The target is shikimate kinase from Corynebacterium.

Target sequence: MSYQSLIYLVGPPGAGKTTIGRRLASALSTTFIDTDERLAHSFGMPCGEIIRTRGLAEFRQAEAEVIRNTLAETGIVSLGGGAVETPAVRDMLREHTVVWLDVSPAEGVRRTSGDTNRPLLAADDPLARYIALRESRTPLYSDLCDMRVRTDQCSPQQAVAKILNWCEDHPDTHPPTTNPEALEHGETVF

Starting nanobody (VHH), numbered sequentially along the chain: EVQLVESGGGTVQPGGSLRLSCEVSGTIFDSFYLGWDRQAPGKQRELVATIIHDGRTVYADSVKGRFAISRDKDKNTVYLEMNNLKPEDTAVYYCDVWNPYSPRPLRAESWGQGTQVTVSS

Structure prediction before any mutation:
Amino acid sequence: MSYQSLIYLVGPPGAGKTTIGRRLASALSTTFIDTDERLAHSFGMPCGEIIRTRGLAEFRQAEAEVIRNTLAETGIVSLGGGAVETPAVRDMLREHTVVWLDVSPAEGVRRTSGDTNRPLLAADDPLARYIALRESRTPLYSDLCDMRVRTDQCSPQQAVAKILNWCEDHPDTHPPTTNPEALEHGETVF
Amino acid sequence: EVQLVESGGGTVQPGGSLRLSCEVSGTIFDSFYLGWDRQAPGKQRELVATIIHDGRTVYADSVKGRFAISRDKDKNTVYLEMNNLKPEDTAVYYCDVWNPYSPRPLRAESWGQGTQVTVSS
Repeated sequence: MSYQSLIYLVGPPGAGKTTIGRRLASALSTTFIDTDERLAHSFGMPCGEIIRTRGLAEFRQAEAEVIRNTLAETGIVSLGGGAVETPAVRDMLREHTVVWLDVSPAEGVRRTSGDTNRPLLAADDPLARYIALRESRTPLYSDLCDMRVRTDQCSPQQAVAKILNWCEDHPDTHPPTTNPEALEHGETVF
Repeated sequence: EVQLVESGGGTVQPGGSLRLSCEVSGTIFDSFYLGWDRQAPGKQRELVATIIHDGRTVYADSVKGRFAISRDKDKNTVYLEMNNLKPEDTAVYYCDVWNPYSPRPLRAESWGQGTQVTVSS
């Protein structure tokens, strides 16, 4: 249950988890699951509002439960950027394929704001905030992931291809249903 | 609504030290990232330091090694210890809170009215 049929996507805002996740799910003829969308649907409000009205502790507990439920499913699962901050979430994902989608701070700001040439925002420093957010989480992504893809250095199609090639080259990283005996019968699936 | 009250600003000579304080209302203290921004006259606001709910900290390069952010759960207070102050540190300092899970995760949810720090001989 915990192998080959589940791929988890982690990474900072603007890294392309939704775009890459949907394309990857299509390429593998499987489901795309966005855990932030599931949380928002369950509470009837956006995730930021859940935290504002219910507090981080309740949000993290619900987030961990949503992720735990995905362990019994199949598909490409996109995690909220901060989900890896919860130790129980990291423990659940250690036996699964985890892909870290990453992006430069400058490009991450651009993708999240839509325009890097905007005039000074009165009360914000978006680049510094992005760097702070990314620095606080990068060690967690790095420790957890099986591979990292820089989505600011390739097209979405190339990112998907990199992930698929990695999966084909590492069939034994997480207990797959395919075994070495299948290769002896002269059939290789790419 | 979030209430943020800064204090501790003042005038100090170069090389001096100050400690800023920010009282943060209620449940926000444990749920959001807490930080300090500053804005000198005619300049853009810049993030100076951030502390997240689990205690990890991030600093702007211009203040690393001189400033230290910390918090006190019992008092719902975040602090900025500023050492070896320089004239370029002169600014209004703002305490802020921000929610990285919001639709606009790179924006502060709230900030205080600010406290003036002046470094001059």

The structures and binding outcomes here are all computed predictions, not measurements.

## Mutant 1: Y33F, D96N, Y101E

Carrying Y33F in CDR1 with D96N and Y101E in CDR3, this mutant is predicted to bind better than the starting design. Phe33 keeps the tyrosine's contact with target Leu133 but loses its hydrogen bonds to Glu85 and Arg137, and Asn96 gives up a salt bridge to target Arg129. Tyr101 lay against target Ile51, Phe59, Arg60 and Gly82; Glu101 stays on Ile51 and forms salt bridges with Arg60 and Arg137. That charge pairing plausibly outweighs the losses, though no mutation is isolated here. This mutant becomes the parent.

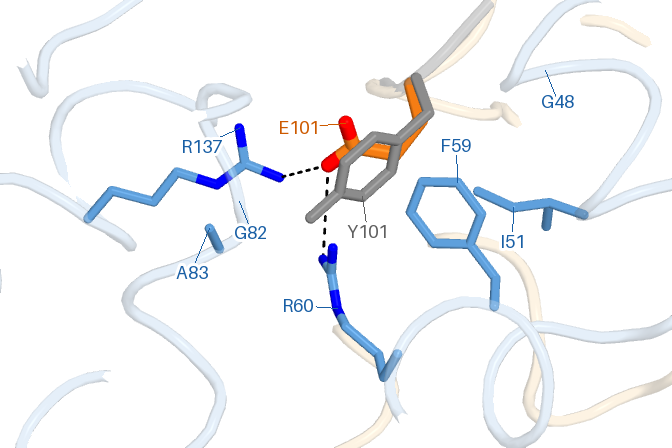
Y101E with target Ile51, Phe59, Arg60 and Arg137, showing the old side chain in gray, the new in orange and target residues in blue. Dashes in these pictures mark polar contacts in a single prediction; the text goes by what most predictions agree on, which may be fewer bonds.

## Mutant 2: I28E, W98R, E101Y

Predicted binding after I28E in CDR1 plus W98R and E101Y in CDR3 is far worse than the parent's. In the parent, Ile28 touches target Gly55 and Trp98 rests on target Arg129. The mutant has no reliable placement, so its contacts are unknown. Removing the Glu101 salt bridges and bringing a positive charge toward Arg129 are both plausible causes.

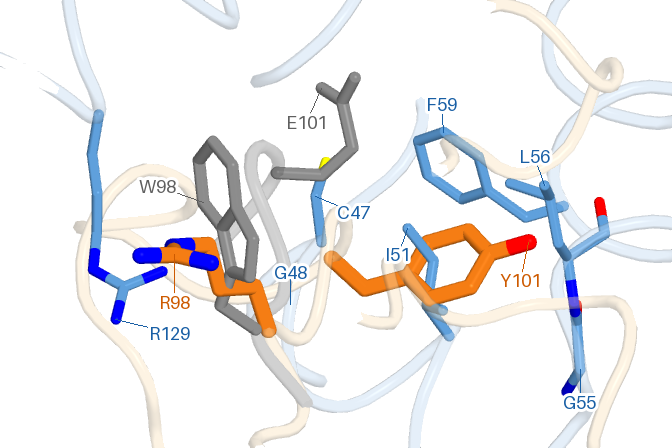
E101Y and W98R laid onto the parent's pose, with target Ile51, Phe59 and Arg129.

## Mutant 3: V58K, A108Y, E109Q

V58K in CDR2, with A108Y and E109Q in CDR3, is a large predicted loss for binding. The parent's Val58 sits against target Ala132 and Glu135, its Ala108 backbone hydrogen-bonds to Asp124, and its Glu109 pairs with Arg52. The mutant cannot be positioned with confidence. Larger side chains may crowd the first two sites, while neutral glutamine cannot form a salt bridge.

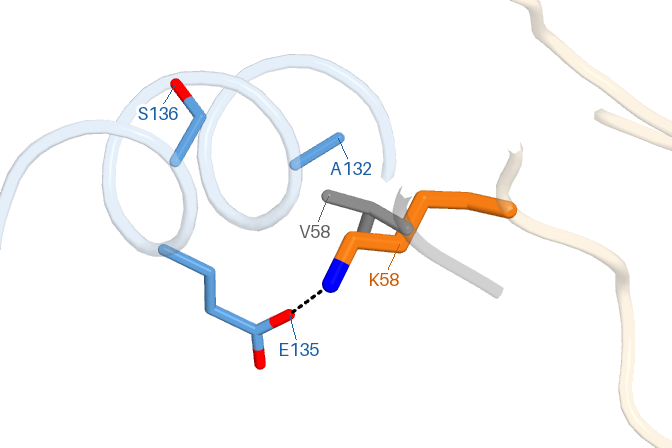
V58K with target Ala132, Glu135 and Ser136.

## Mutant 4: R104G

Taken on its own, R104G in CDR3 appears binding-neutral in the model. Arg104 was near the like charge of target Arg118, whereas glycine only grazes Thr112. Any relief may be offset elsewhere: binder Leu106 gains target Leu133, but binder Phe32 loses Arg52. The parent keeps Arg104.

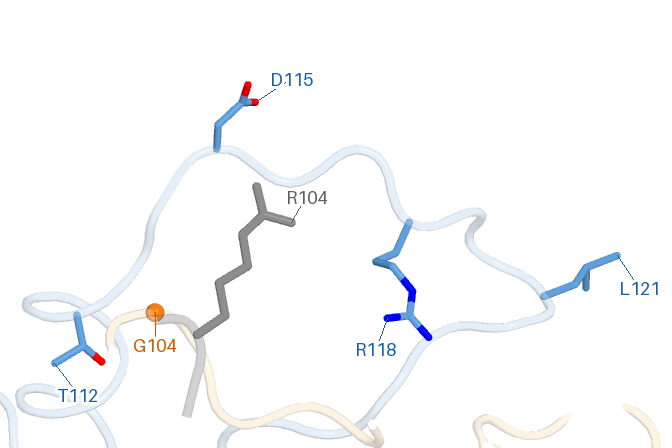
R104G with target Thr112, Asp115, Arg118 and Leu121.

## Mutant 5: S31N, S102A, A108L

Put simply, S31N in CDR1 with S102A and A108L in CDR3 is expected to make the binder stick much less tightly. Asn31 preserves serine's hydrogen bond to the target Leu56 backbone, and position 102 hardly meets the target either way. Leu108 reaches target Arg129, but the backbone hydrogen bonds from binder position 108 to Asp124 and from binder Leu47 to Asp125 disappear. Added bulk may unseat this edge of the interface.

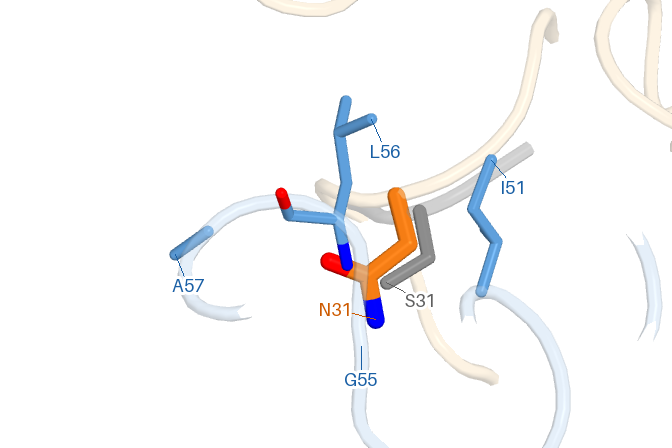
S31N with target Ile51, Gly55, Leu56 and Ala57.

## Mutant 6: I28L, F33L, E101D

In silico, affinity declines sharply with I28L and F33L in CDR1 and E101D in CDR3. Neither leucine holds a lasting contact, so target Gly55 and Leu133 each lose a partner. Asp101 still bridges target Arg60 and Arg137, but the shorter acid loses Ile51 and trades a backbone hydrogen bond with Gly48 for a bond to Gly82. Keeping the charge pairs seems insufficient when the surrounding packing loosens.

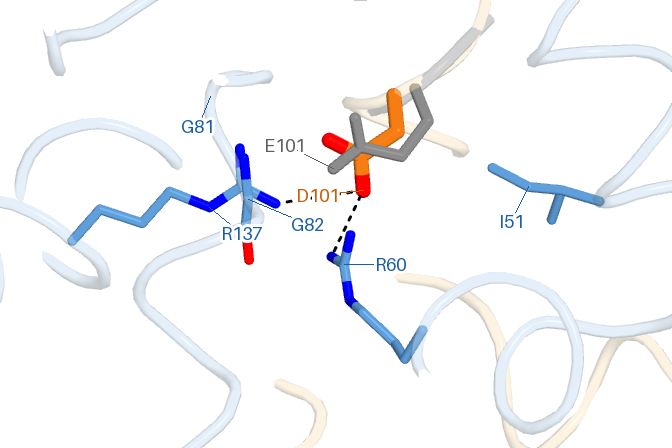
E101D with target Ile51, Arg60, Gly82 and Arg137.

## Mutant 7: E101R, L106V, R107K

The CDR3 mutant E101R, L106V, R107K is modelled as a far worse binder than the parent, with no trustworthy pose. Arg101 would face target Arg60 and Arg137 with their own charge. The parent's Leu106 nestles among target Val109, Pro126, Arg129 and Tyr130, which valine may be too short to reach, and its Arg107 leans on Leu121 and Asp124.

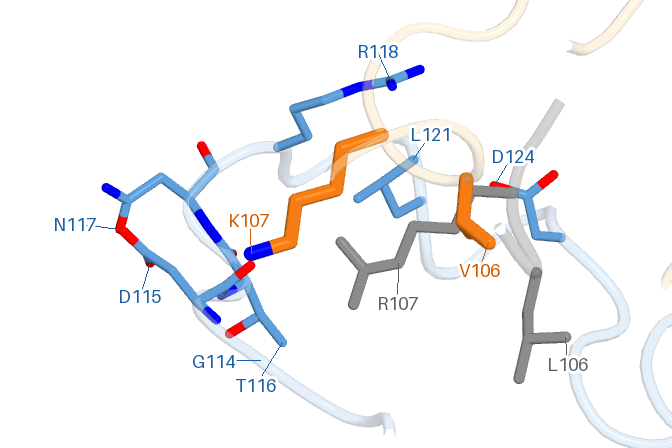
L106V and R107K laid onto the parent's pose, with target Arg118, Leu121 and Asp124.

## Mutant 8: F32W, I52V, R56E

Computed binding after F32W in CDR1 plus I52V and R56E in CDR2 falls far below the parent's. Trp32 loses phenylalanine's contacts with target Ile51 and Arg52, while Val52 still touches Ser136. Glu56 forfeits arginine's salt bridge to target Glu85 and its hydrogen bond to the Ser136 backbone. An acid probably suits this patch poorly, given target Glu85 and Glu135.

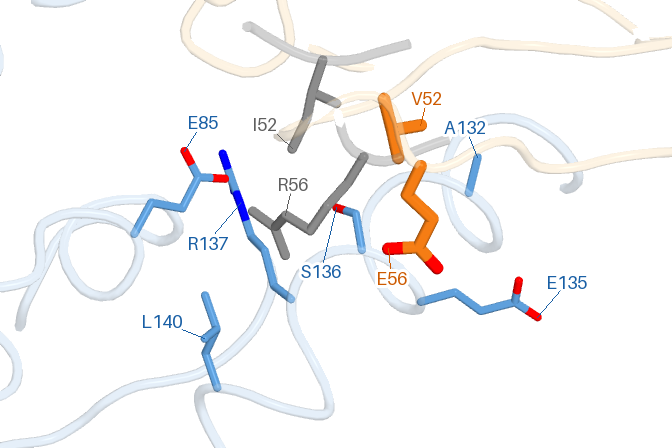
R56E and I52V with target Glu85, Glu135 and Ser136.

## Mutant 9: N99Y

N99Y in CDR3 is a predicted loss for binding. Asn99 hydrogen-bonded to the backbone of target Gly48, and tyrosine finds no stable replacement contact. Binder Ser31, Phe32 and His53 also lose interactions, suggesting that the ring disturbs neighboring loops where the compact amide fitted.

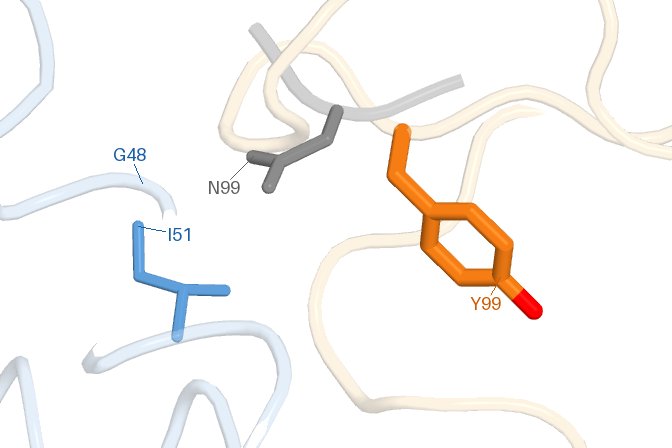
N99Y with target Gly48 and Ile51.

## Mutant 10: R56T, N96E, A108S

Taken together, R56T in CDR2 with N96E and A108S in CDR3 appears to strongly disfavor binding in the model. Target Arg129 gains a salt bridge from Glu96 and a hydrogen bond from Ser108. However, position 108 loses its backbone bond to target Asp124, and short, neutral Thr56 loses the bonds to Glu85 and Ser136. The new polar contacts apparently cannot compensate.

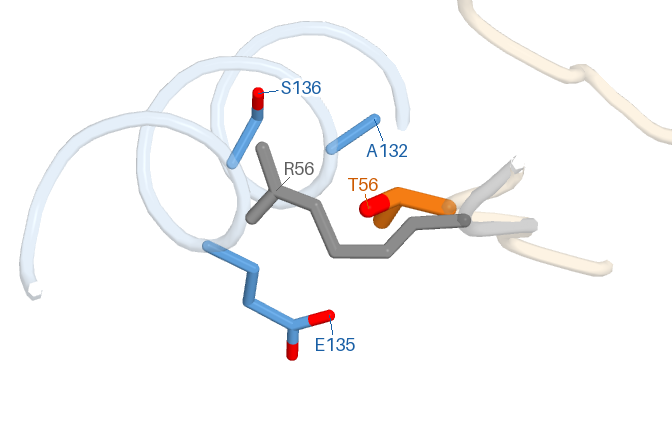
R56T, with the parent laid onto the new pose, beside target Ala132, Glu135 and Ser136.

## Mutant 11: F32Y, I52A, P100A

F32Y in CDR1, I52A in CDR2 and P100A in CDR3 are expected to make the binder stick more tightly. Position 32 moves from target Ile51 and Arg52 to Leu56, Ala52 retreats from Ser136, and Ala100 keeps proline's contact with Leu133. Binder Arg56 gains a hydrogen bond to Ser136 and reaches Leu140, and Glu101 settles against Arg60, although Ser31 and Leu47 lose hydrogen bonds. The smaller side chains may let their neighbors seat better, but credit cannot be divided. This is the new parent.

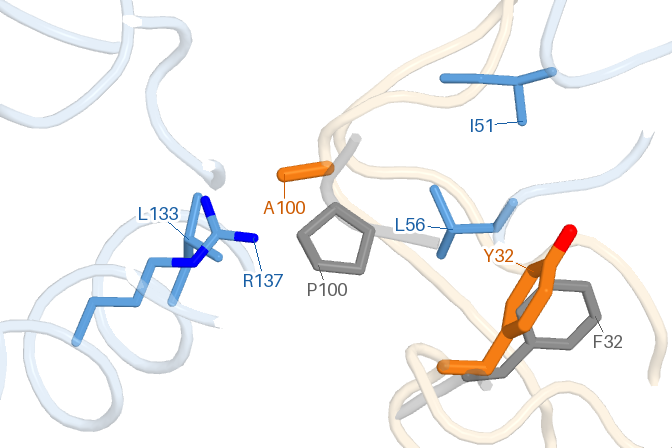
F32Y and P100A, with the previous parent laid onto the new pose, beside target Ile51, Leu56, Leu133 and Arg137.

## Mutant 12: P103G

With P103G in CDR3, in silico affinity improves over the parent. Pro103 touched target Gly48, glycine makes no persistent contact, and binder Leu106 loses Pro126, so the contacts do not explain the gain. A more flexible backbone might let the loop relax. P103G is carried forward.

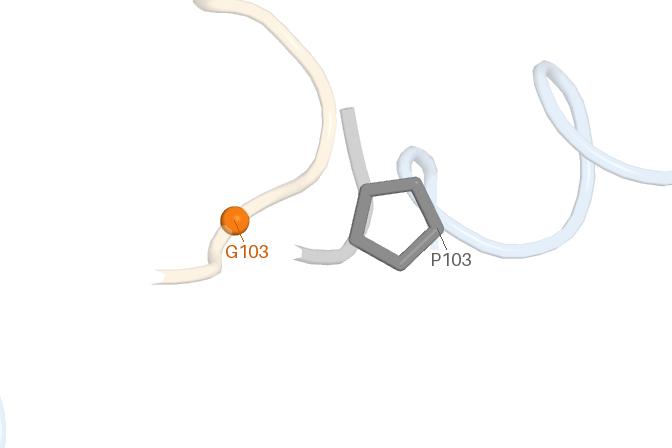
P103G, with the previous parent laid onto the new pose and no target residue close enough to draw.

## Mutant 13: E101Y

The CDR3 reversion E101Y is predicted to be a far worse binder than the parent. Tyrosine hydrogen-bonds to target Asp36 and lies against Cys47, Gly48, Ile51 and Phe59, but the salt bridges to Arg60 and Arg137 vanish. The pose shifts, and binder His53 loses target Glu85. This lone mutation shows that glutamate matters here, probably because a ring cannot offset the arginines' charge.

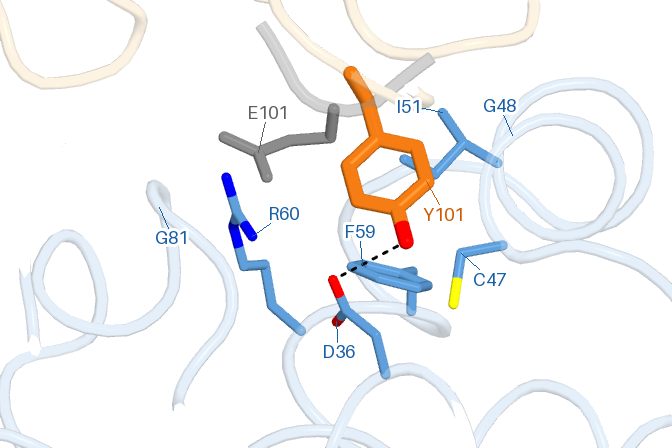
E101Y with target Asp36, Ile51, Phe59 and Arg60.

## Mutant 14: R56T, N96S, L106R

Modelled binding after R56T in CDR2 plus N96S and L106R in CDR3 is much weaker than the parent's, and no dependable pose emerges. Asn96 only brushed target Arg129, so the other mutations are likelier causes. Threonine cannot reproduce Arg56's salt bridge to target Glu85, and Arg106 puts a positive charge where leucine lay against Arg129, Tyr130 and Leu133.

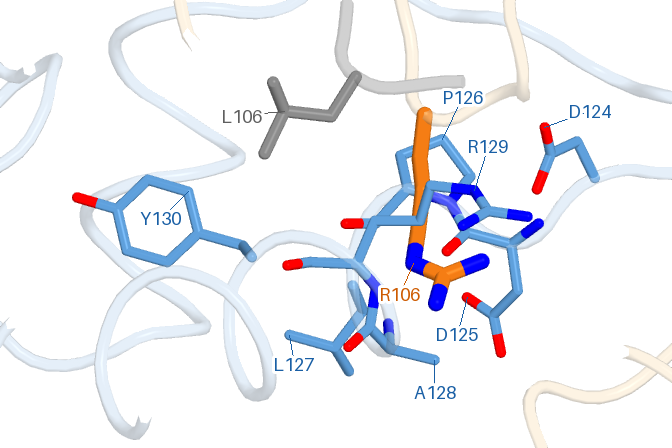
L106R laid onto the parent's pose, with target Pro126, Arg129 and Tyr130.

## Mutant 15: W98E

W98E in CDR3 is a large computed loss for binding, leaving the binder's placement uncertain. Trp98 covered target Arg129 and Leu133. Glutamate could in principle pair with the arginine, but like arginine in mutant 2, it lacks the broad aromatic face that this site seems to need.

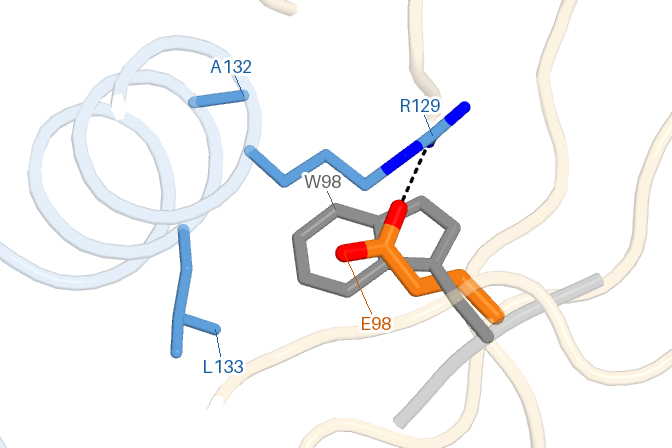
W98E with target Arg129, Ala132 and Leu133.

## What the predictions favor

The best design is mutant 12, carrying F32Y, Y33F, I52A, D96N, P100A, Y101E and P103G. It has a confidently modelled interface and is predicted to bind far better than the start.

Final sequence: EVQLVESGGGTVQPGGSLRLSCEVSGTIFDSYFLGWDRQAPGKQRELVATIAHDGRTVYADSVKGRFAISRDKDKNTVYLEMNNLKPEDTAVYYCNVWNAESGRPLRAESWGQGTQVTVSS

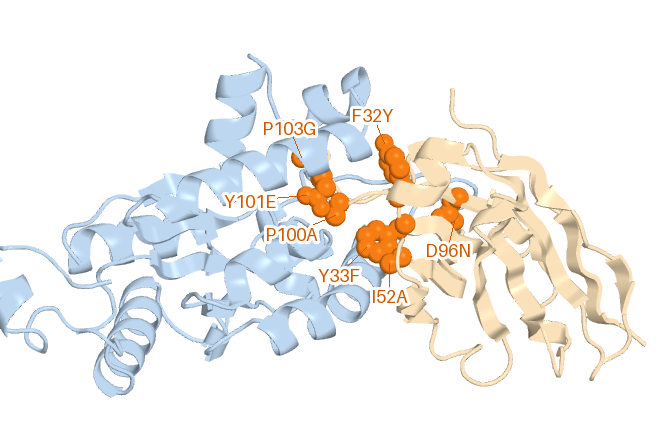
The final complex, with the target pale blue, the binder pale orange and side chains that differ from the start as orange spheres.

The predictions favor glutamate at binder position 101 to meet target Arg60 and Arg137, and aromatic Trp98 over target Arg129 and Leu133. Single mutations also support a compact polar residue at 99 and glycine at 103, while Arg104 is dispensable.

Evidence from combined mutations is less certain. It favors Arg56 reaching target Glu85 and Ser136, nonpolar Phe33, Val58 and Leu106 along the target's Arg129 to Ser136 helical face, and a small Ala108 whose backbone can meet Asp124. Avoid positive charge facing the target's arginines, an acid at 56, bulk at 99 or 108, and trading nonpolar packing for a hoped-for salt bridge.